# A nanobody against a Brevundimonas DUF922 protein

The surface this nanobody covers on its target, a DUF922 domain-containing protein from Brevundimonas, is made of strands, an adjoining loop and one face of a helix. Hydrophobic side chains lie where strands and helix meet, with charged ones nearby. Every structure and every verdict on binding here is computed, not measured.

Target sequence: MAEALFLALLLQAFAGDVEFPGIEIQTYTIDDAATSSLREAMRSARLHTADGGRAVVRTDWRYDWRWARSRDGACVAESARTEAKVVMTVPVISLTTSFDDRELERFATFVDGLMDYERGRLALIDQGRERSDSAMRGASNCAEMEAAARAVHLDTVRRIAEYETQNTAARDRLVF

Starting nanobody: EVQLVESGGGLVQAGGSLRLSCVASGITLRINSVAWYRQPPGNERDWVATIYFFLRDYADSVKGRFTVSRDNAKNTLYLQMNSLEPEDTATYYCWDNNNKIWGQGTLVTVSS

Folding the sequences together gives this model.
Amino acid sequence: MAEALFLALLLQAFAGDVEFPGIEIQTYTIDDAATSSLREAMRSARLHTADGGRAVVRTDWRYDWRWARSRDGACVAESARTEAKVVMTVPVISLTTSFDDRELERFATFVDGLMDYERGRLALIDQGRERSDSAMRGASNCAEMEAAARAVHLDTVRRIAEYETQNTAARDRLVF
Amino acid sequence: EVQLVESGGGLVQAGGSLRLSCVASGITLRINSVAWYRQPPGNERDWVATIYFFLRDYADSVKGRFTVSRDNAKNTLYLQMNSLEPEDTATYYCWDNNNKIWGQGTLVTVSS
Repeated sequence: MAEALFLALLLQAFAGDVEFPGIEIQTYTIDDAATSSLREAMRSARLHTADGGRAVVRTDWRYDWRWARSRDGACVAESARTEAKVVMTVPVISLTTSFDDRELERFATFVDGLMDYERGRLALIDQGRERSDSAMRGASNCAEMEAAARAVHLDTVRRIAEYETQNTAARDRLVF
Repeated sequence: EVQLVESGGGLVQAGGSLRLSCVASGITLRINSVAWYRQPPGNERDWVATIYFFLRDYADSVKGRFTVSRDNAKNTLYLQMNSLEPEDTATYYCWDNNNKIWGQGTLVTVSS
């Protein structure tokens, strides 16, 4: 209970009115061309994910690492910076569809839940960005900086996988 | 009938602030991708900011100075503009990406 409350407070602090830097918003349309059911339209419009699954909201991300070099060619560790490149692809529905207000309200509630789940992933990506900066800035040479950056990237991937495993039941209950 | 009506434009000195509003009718902004664009005199419309649920995205030229927000109870989109520069002079438009609908615009003039 205390551990779960602590995690909720951290996510709440991140998820307040704080912009997540580097997020690009892309949209795709859910329409009624093939069906009058919003459930079926949404299921068939789902995006392919890198792990071979399908998703209504897809988050694609990577780290870009940058640092300066001195006149002697040495890496300047304190200049090390990680940029998180995040693209979120999200659904939109137009008024030209025949979906009724009750279906649209259920959709809004469903997407709110998905976005709350995605908040957890975004928080982990940003925390990894900060750890990457710290790890690179503590390194003694270029090779150690690169190794540190890659290790933090792999650790971030592992933490996201753990988050997904810990939240599988909750995410699966976000069925429309 | 779907309408987007912008307001809050006017004349302001450089360094000043304005808050623009876009009131929607005939649609519910809560589930939409909605944006602000601006058109400087004699130029094309430029993207300024987008909001979708909790996500917010900004053009580089306005990051840190402008904030997009939404009041779902009032079905209203806002643009808070701080540290205004003469280059921010433009007609500002509300855009509903879901339905591809523009508002009529509100003029902002920033004097030096």

Residues are numbered sequentially along each chain, not by an antibody scheme. Each trial makes one substitution in the running best, initially the starting nanobody, and is judged against it.

## CDR1 and CDR2 along the helix and strands

The binder's Arg30, in CDR1, forms salt bridges with Glu105 and Asp112 on the target helix. How does threonine in place of Arg30 look for binding?

Very poor: predicted binding deteriorates sharply. The variant cannot be placed reliably on the target. Threonine is short and uncharged, so it presumably cannot pair with these carboxylates as arginine does.

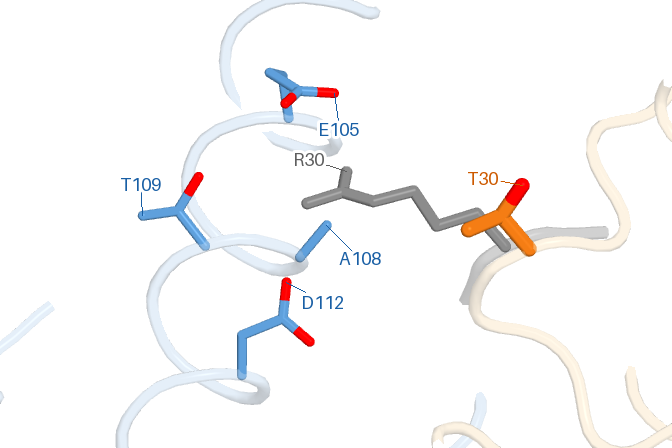
Threonine (orange, new) in place of Arg30 (gray, old) is laid onto the earlier pose, with target Glu105, Ala108, Thr109 and Asp112 in blue. Dashes in these pictures mark polar contacts in a single prediction; some don't hold up in repeat predictions, and the text doesn't count them.

Ser33, also in CDR1, only grazes the target's Thr27 and Val92. How would binding shift if the binder took on tyrosine in place of Ser33?

It is predicted to stay about level, and serine remains. The tyrosine rests against target Leu95, but the nanobody now sits differently, so this does not show that a large ring fits the original arrangement.

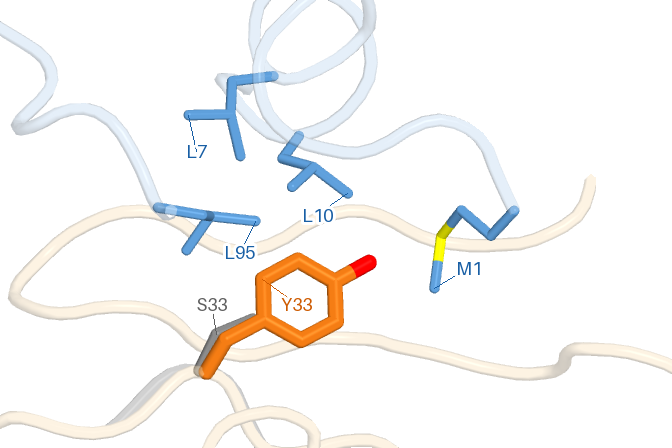
Tyrosine in place of Ser33 appears with target Met1, Leu7, Leu10 and Leu95, the old binder laid onto the new pose.

In CDR2, Phe54 lies against the target's Met115, Arg119 and Leu122. Is aspartate in place of Phe54 likely to strengthen binding?

Yes, stronger binding is predicted, and this variant becomes the running best. Asp54 forms a salt bridge with Arg119, while the binder's Phe53 leaves Met115 and gains target Phe107 and Ala108. The charge pair and the altered packing plausibly outweigh both the lost ring and the closeness of the target's like-charged Asp116.

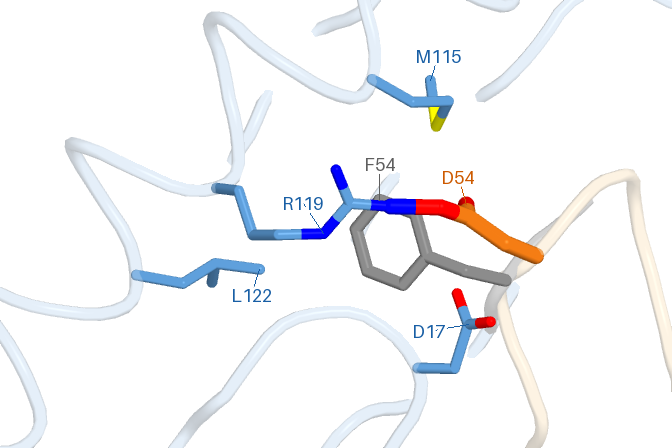
Aspartate in place of Phe54 is shown with target Asp17, Met115, Arg119 and Leu122.

Thr28 in CDR1 makes no lasting contact with the target. How does asparagine in place of Thr28 look for binding?

Unremarkable, with predicted binding essentially unchanged, so threonine stays. Asparagine finds no steady partner either, which probably explains why this polar exchange matters little.

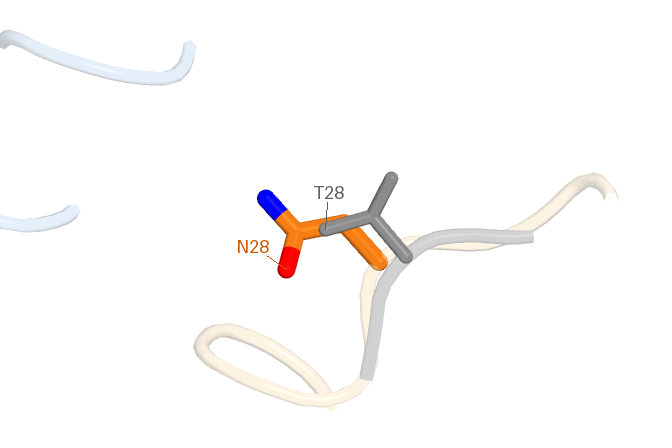
Asparagine in place of Thr28 is shown with no target residue near enough to draw.

## The aromatic residues of CDR2

The binder's Tyr52 nestles among target Ile25, Val90, Pro91, Val92 and Val111, and hydrogen-bonds to the backbone of Pro91. How would binding shift with asparagine in place of Tyr52?

It is expected to weaken greatly. No dependable bound arrangement emerges. Asparagine can form hydrogen bonds, but probably lacks the reach and the broad nonpolar face that this patch calls for.

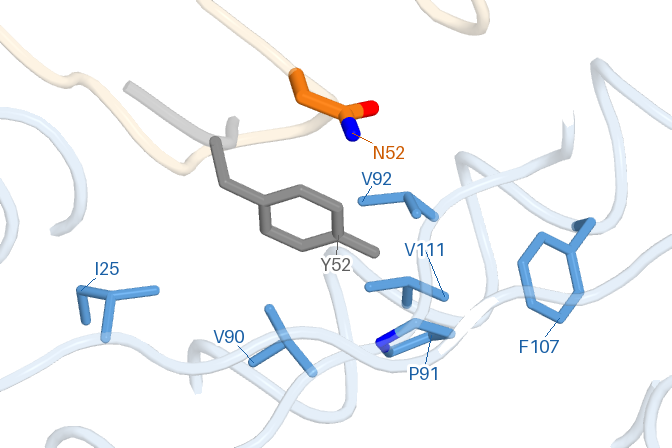
Asparagine in place of Tyr52 is shown with target Ile25, Val90, Pro91, Val92, Phe107 and Val111.

Next door, Phe53 covers Phe107, Ala108, Val111 and Asp112 on the target helix. Is glutamine in place of Phe53 likely to strengthen binding?

No, modelled binding is far weaker. Gln53 hydrogen-bonds to Asp112 and binder Asn98 gains packing against target Ile93, but the ring's packing is gone and binder Ile31 loses Phe107. A polar bond seems poor payment for uncovering a largely hydrophobic stretch of helix.

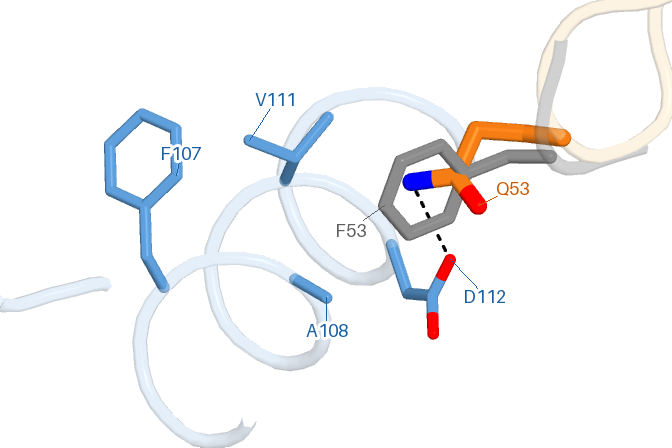
Glutamine in place of Phe53 is shown with target Phe107, Ala108, Val111 and Asp112.

The running best still has Tyr52, with its hydrophobic contacts and its bond to the backbone of target Pro91. How does phenylalanine in place of Tyr52 look for binding?

Poor: computed binding deteriorates. The ring keeps target Val90, Pro91 and Val111 but loses Ile25, Val92 and the hydrogen bond, although binder Asn98 gains packing against target Ile93. Since only the hydroxyl is removed, it appears to contribute, and the larger loss with asparagine suggests that the ring does too.

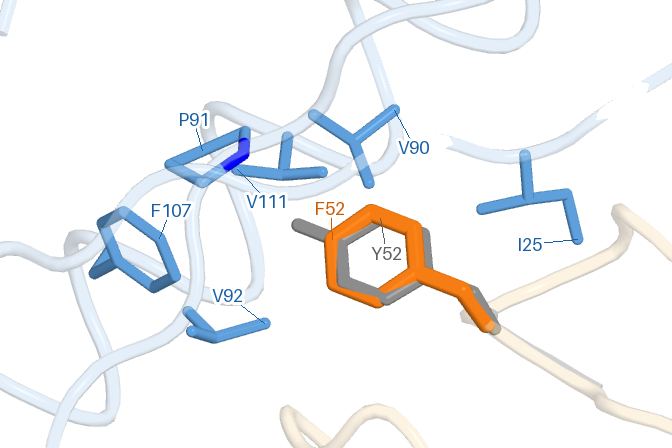
Phenylalanine in place of Tyr52 is shown with target Ile25, Val90, Pro91, Val92, Phe107 and Val111.

## Across the target's strands

The binder's small Ser33 just brushes target Thr27 and Val92. How would binding shift with asparagine in place of Ser33?

It is predicted to weaken. Asn33 presses against Thr27, but binder Thr50 loses its contact with target Ile25. Extra bulk may disturb the fit here, which would also be consistent with tyrosine breaking even in a different pose.

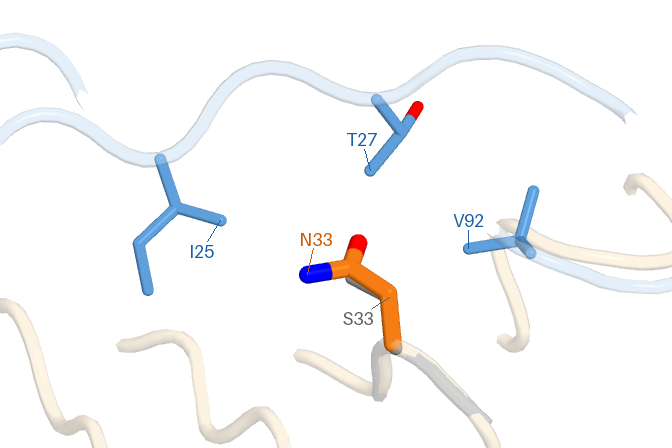
Asparagine in place of Ser33 is shown with target Ile25, Thr27 and Val92.

Leu55 in CDR2 sits against the target's Ile25, Met88 and Met115, where strands meet helix. Is glutamine in place of Leu55 likely to strengthen binding?

No, the prediction is for much weaker binding. There is no trustworthy pose from which to read new contacts. Glutamine is similar in size to leucine, so the likely trouble is burying a polar amide among nonpolar side chains.

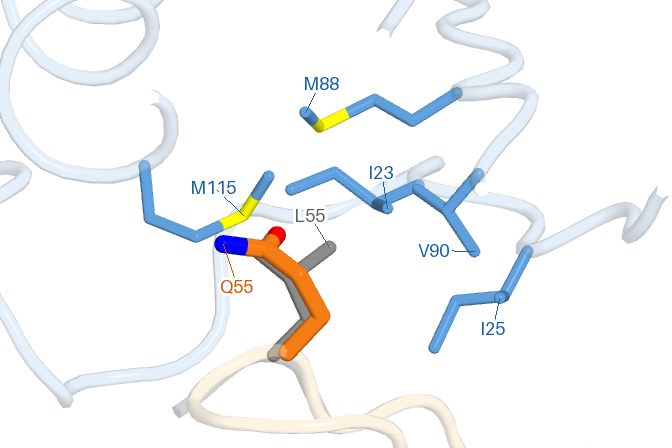
Glutamine in place of Leu55 is laid onto the earlier pose, with target Ile23, Ile25, Met88, Val90 and Met115.

In CDR3, Asn98 touches target Val92 and hydrogen-bonds to the backbone of Ile93. How does leucine in place of Asn98 look for binding?

Very poor, with a steep fall in predicted binding. Leu98 rests on target Ser94 instead, and the binder's Ile31, Thr50 and Phe53 lose target Leu104, Ile25 and Phe107, respectively. Leucine's side chain cannot hydrogen-bond, and these scattered losses suggest that the asparagine helps seat the whole nanobody.

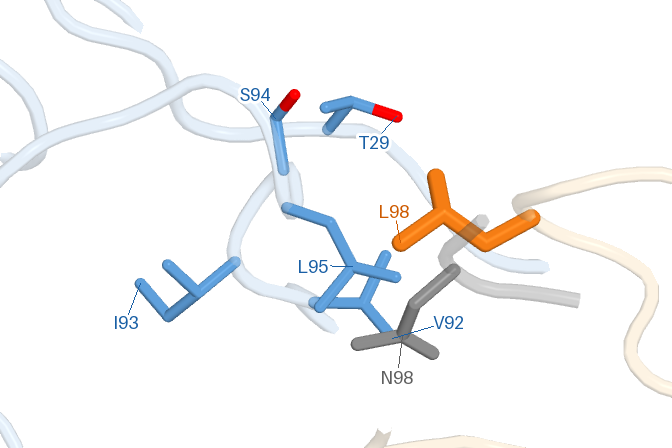
Leucine in place of Asn98 is shown with target Thr29, Val92, Ile93, Ser94 and Leu95.

Asp57 in CDR2 leans on target Ile25 and hydrogen-bonds to its backbone. How would binding shift if the binder took on serine in place of Asp57?

It is expected to strengthen, and Ser57 joins Asp54 in the running best. Serine still touches Ile25 but bonds to the backbone of target Ile23 instead. A small neutral hydroxyl probably costs less to draw out of water than a carboxylate does beside these isoleucines.

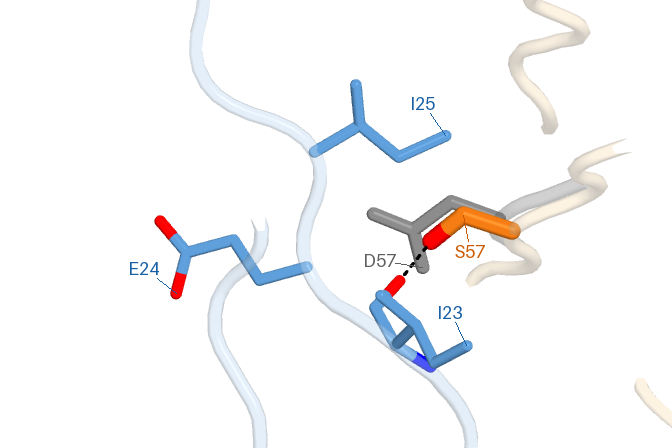
Serine in place of Asp57 is shown with target Ile23, Glu24 and Ile25.

In this new running best, Leu55 contacts target Met88 and Met115. Is arginine in place of Leu55 likely to strengthen binding?

No, computed binding is far weaker. The variant's position on the target is uncertain. As with glutamine, a polar group seems ill suited to the methionines, and the target's nearby Arg119 may also repel the added charge.

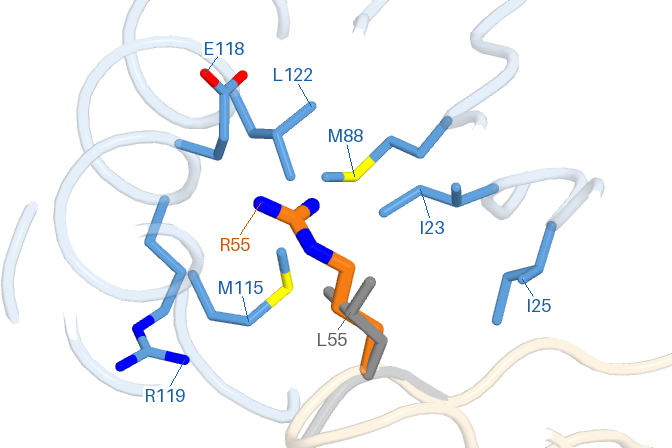
Arginine in place of Leu55 is laid onto the earlier pose, with target Ile23, Ile25, Met88, Met115, Glu118, Arg119 and Leu122.

With Ser57 present, the binder's Asn98 still touches target Val92 and bonds to the Ile93 backbone. How does leucine in place of Asn98 look in this setting?

Very poor again: predicted binding drops heavily. Leucine only skims target Thr29 and the stretch from Val92 to Leu95. Binder Arg30 regains a salt bridge with target Asp112, but binder Leu55 and Ser57 lose packing against Met115 and Ile25, and binder Asn99 loses its bond to the Leu95 backbone. The preference for asparagine thus appears to hold with either residue at position 57.

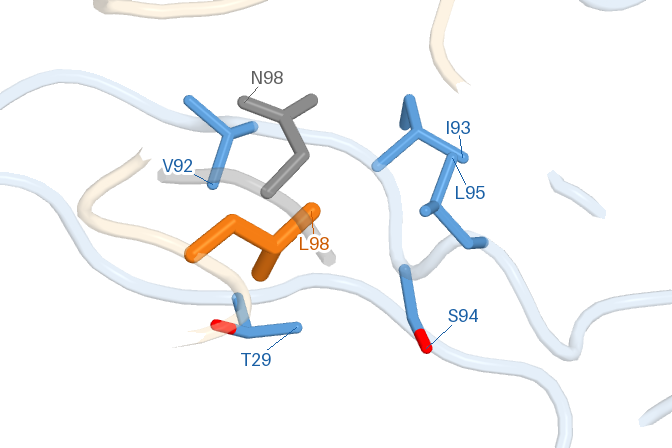
Leucine in place of Asn98, in the Ser57 design, is shown with target Thr29, Val92, Ile93, Ser94 and Leu95.

Asn98 therefore remains beside target Val92, bonded to the Ile93 backbone. How would binding shift with methionine in place of Asn98?

It is predicted to weaken greatly. Methionine lies against target Ile93 and Ser94 without the hydrogen bond, and binder Asn99 again loses its bond to Leu95. A flexible nonpolar chain fares much as a branched one does, pointing to the missing amide as the likely cause.

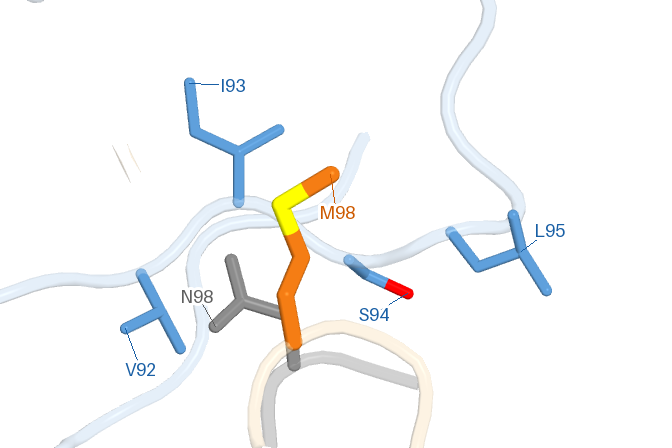
Methionine in place of Asn98 is shown with target Val92, Ile93, Ser94 and Leu95.

## Where CDR1 meets the helix

The binder's Ile31 fits against target Leu104, Phe107 and Ala108. Is tyrosine in place of Ile31 likely to strengthen binding?

No, modelled binding weakens. Tyr31 keeps Leu104 and Phe107 and trades Ala108 for target Ile93, with which it also makes a backbone-to-backbone hydrogen bond. Binder Val2 and Asn32 pick up target Leu95 and Val92. However, binder Asn97 and Asn98 lose their hydrogen bonds to target Thr27 and Ile93, Ser57 comes off target Ile25, and Asp54 nears the target's like-charged Asp112. The larger ring seems to gain local contacts at the other loops' expense.

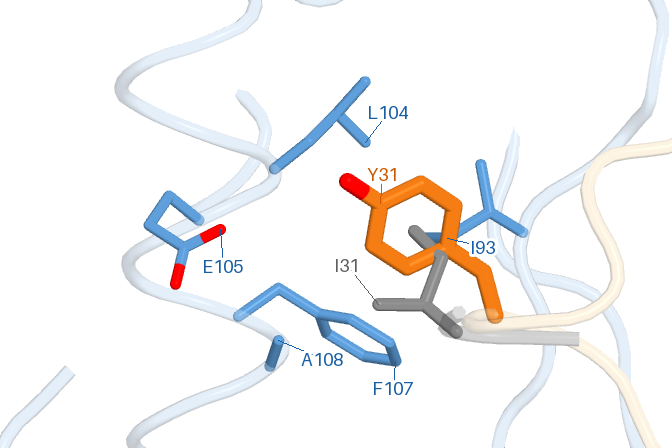
Tyrosine in place of Ile31 is shown with target Ile93, Leu104, Glu105, Phe107 and Ala108.

In the running best, Arg30 forms a salt bridge with target Glu105. How does lysine in place of Arg30 look for binding?

Unremarkable: predicted binding is about the same, and arginine stays. Lysine preserves the salt bridge. Set beside the threonine result, this suggests that a long, positively charged side chain is what matters.

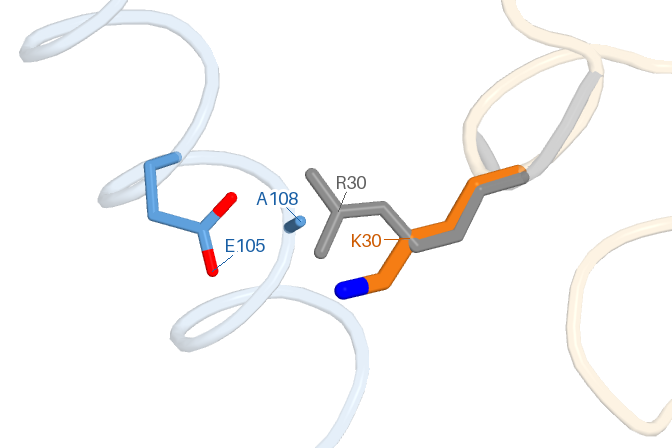
Lysine in place of Arg30 appears with target Glu105 and Ala108, the old binder laid onto the new pose.

## The interface as a whole

The overall best design carries aspartate in place of Phe54 and serine in place of Asp57. It is predicted to bind far better than the starting nanobody, and its interface is modelled with confidence.

Final nanobody: EVQLVESGGGLVQAGGSLRLSCVASGITLRINSVAWYRQPPGNERDWVATIYFDLRSYADSVKGRFTVSRDNAKNTLYLQMNSLEPEDTATYYCWDNNNKIWGQGTLVTVSS

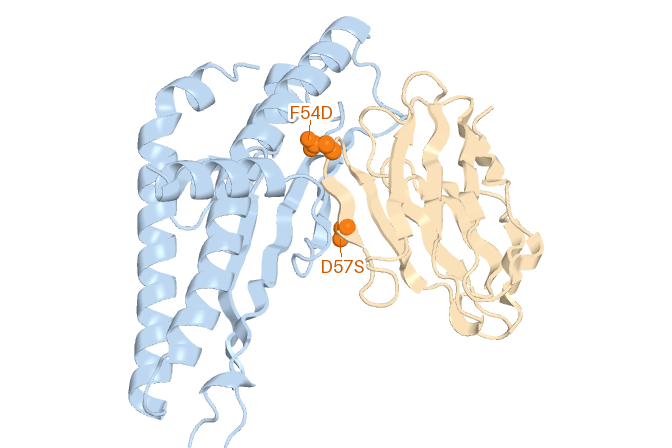
The final complex shows the target in pale blue and the binder in pale orange, with the substituted Asp54 and Ser57 as orange spheres.

The predictions favor a hydrophobic center on the binder: Tyr52 on the target's strands and bonded to its Pro91 backbone, Phe53 and Ile31 on its helix, and Leu55 against its Met88 and Met115. On either side they favor complementary charges, with arginine or lysine at position 30 for target Glu105 and aspartate at 54 for target Arg119. Along the target's backbone they favor compact, neutral hydrogen-bonding side chains, namely serine at 57 for Ile23 and asparagine at 98 for Ile93.

Binder position 28 accepts threonine or asparagine alike. The predictions argue against removing the charge at 30, stripping the ring or hydroxyl from 52, putting polar groups at 53 or 55, and putting nonpolar ones at 98. They also give no reward for the added bulk tried at 31 and 33, where new contacts come with lost ones or a changed pose.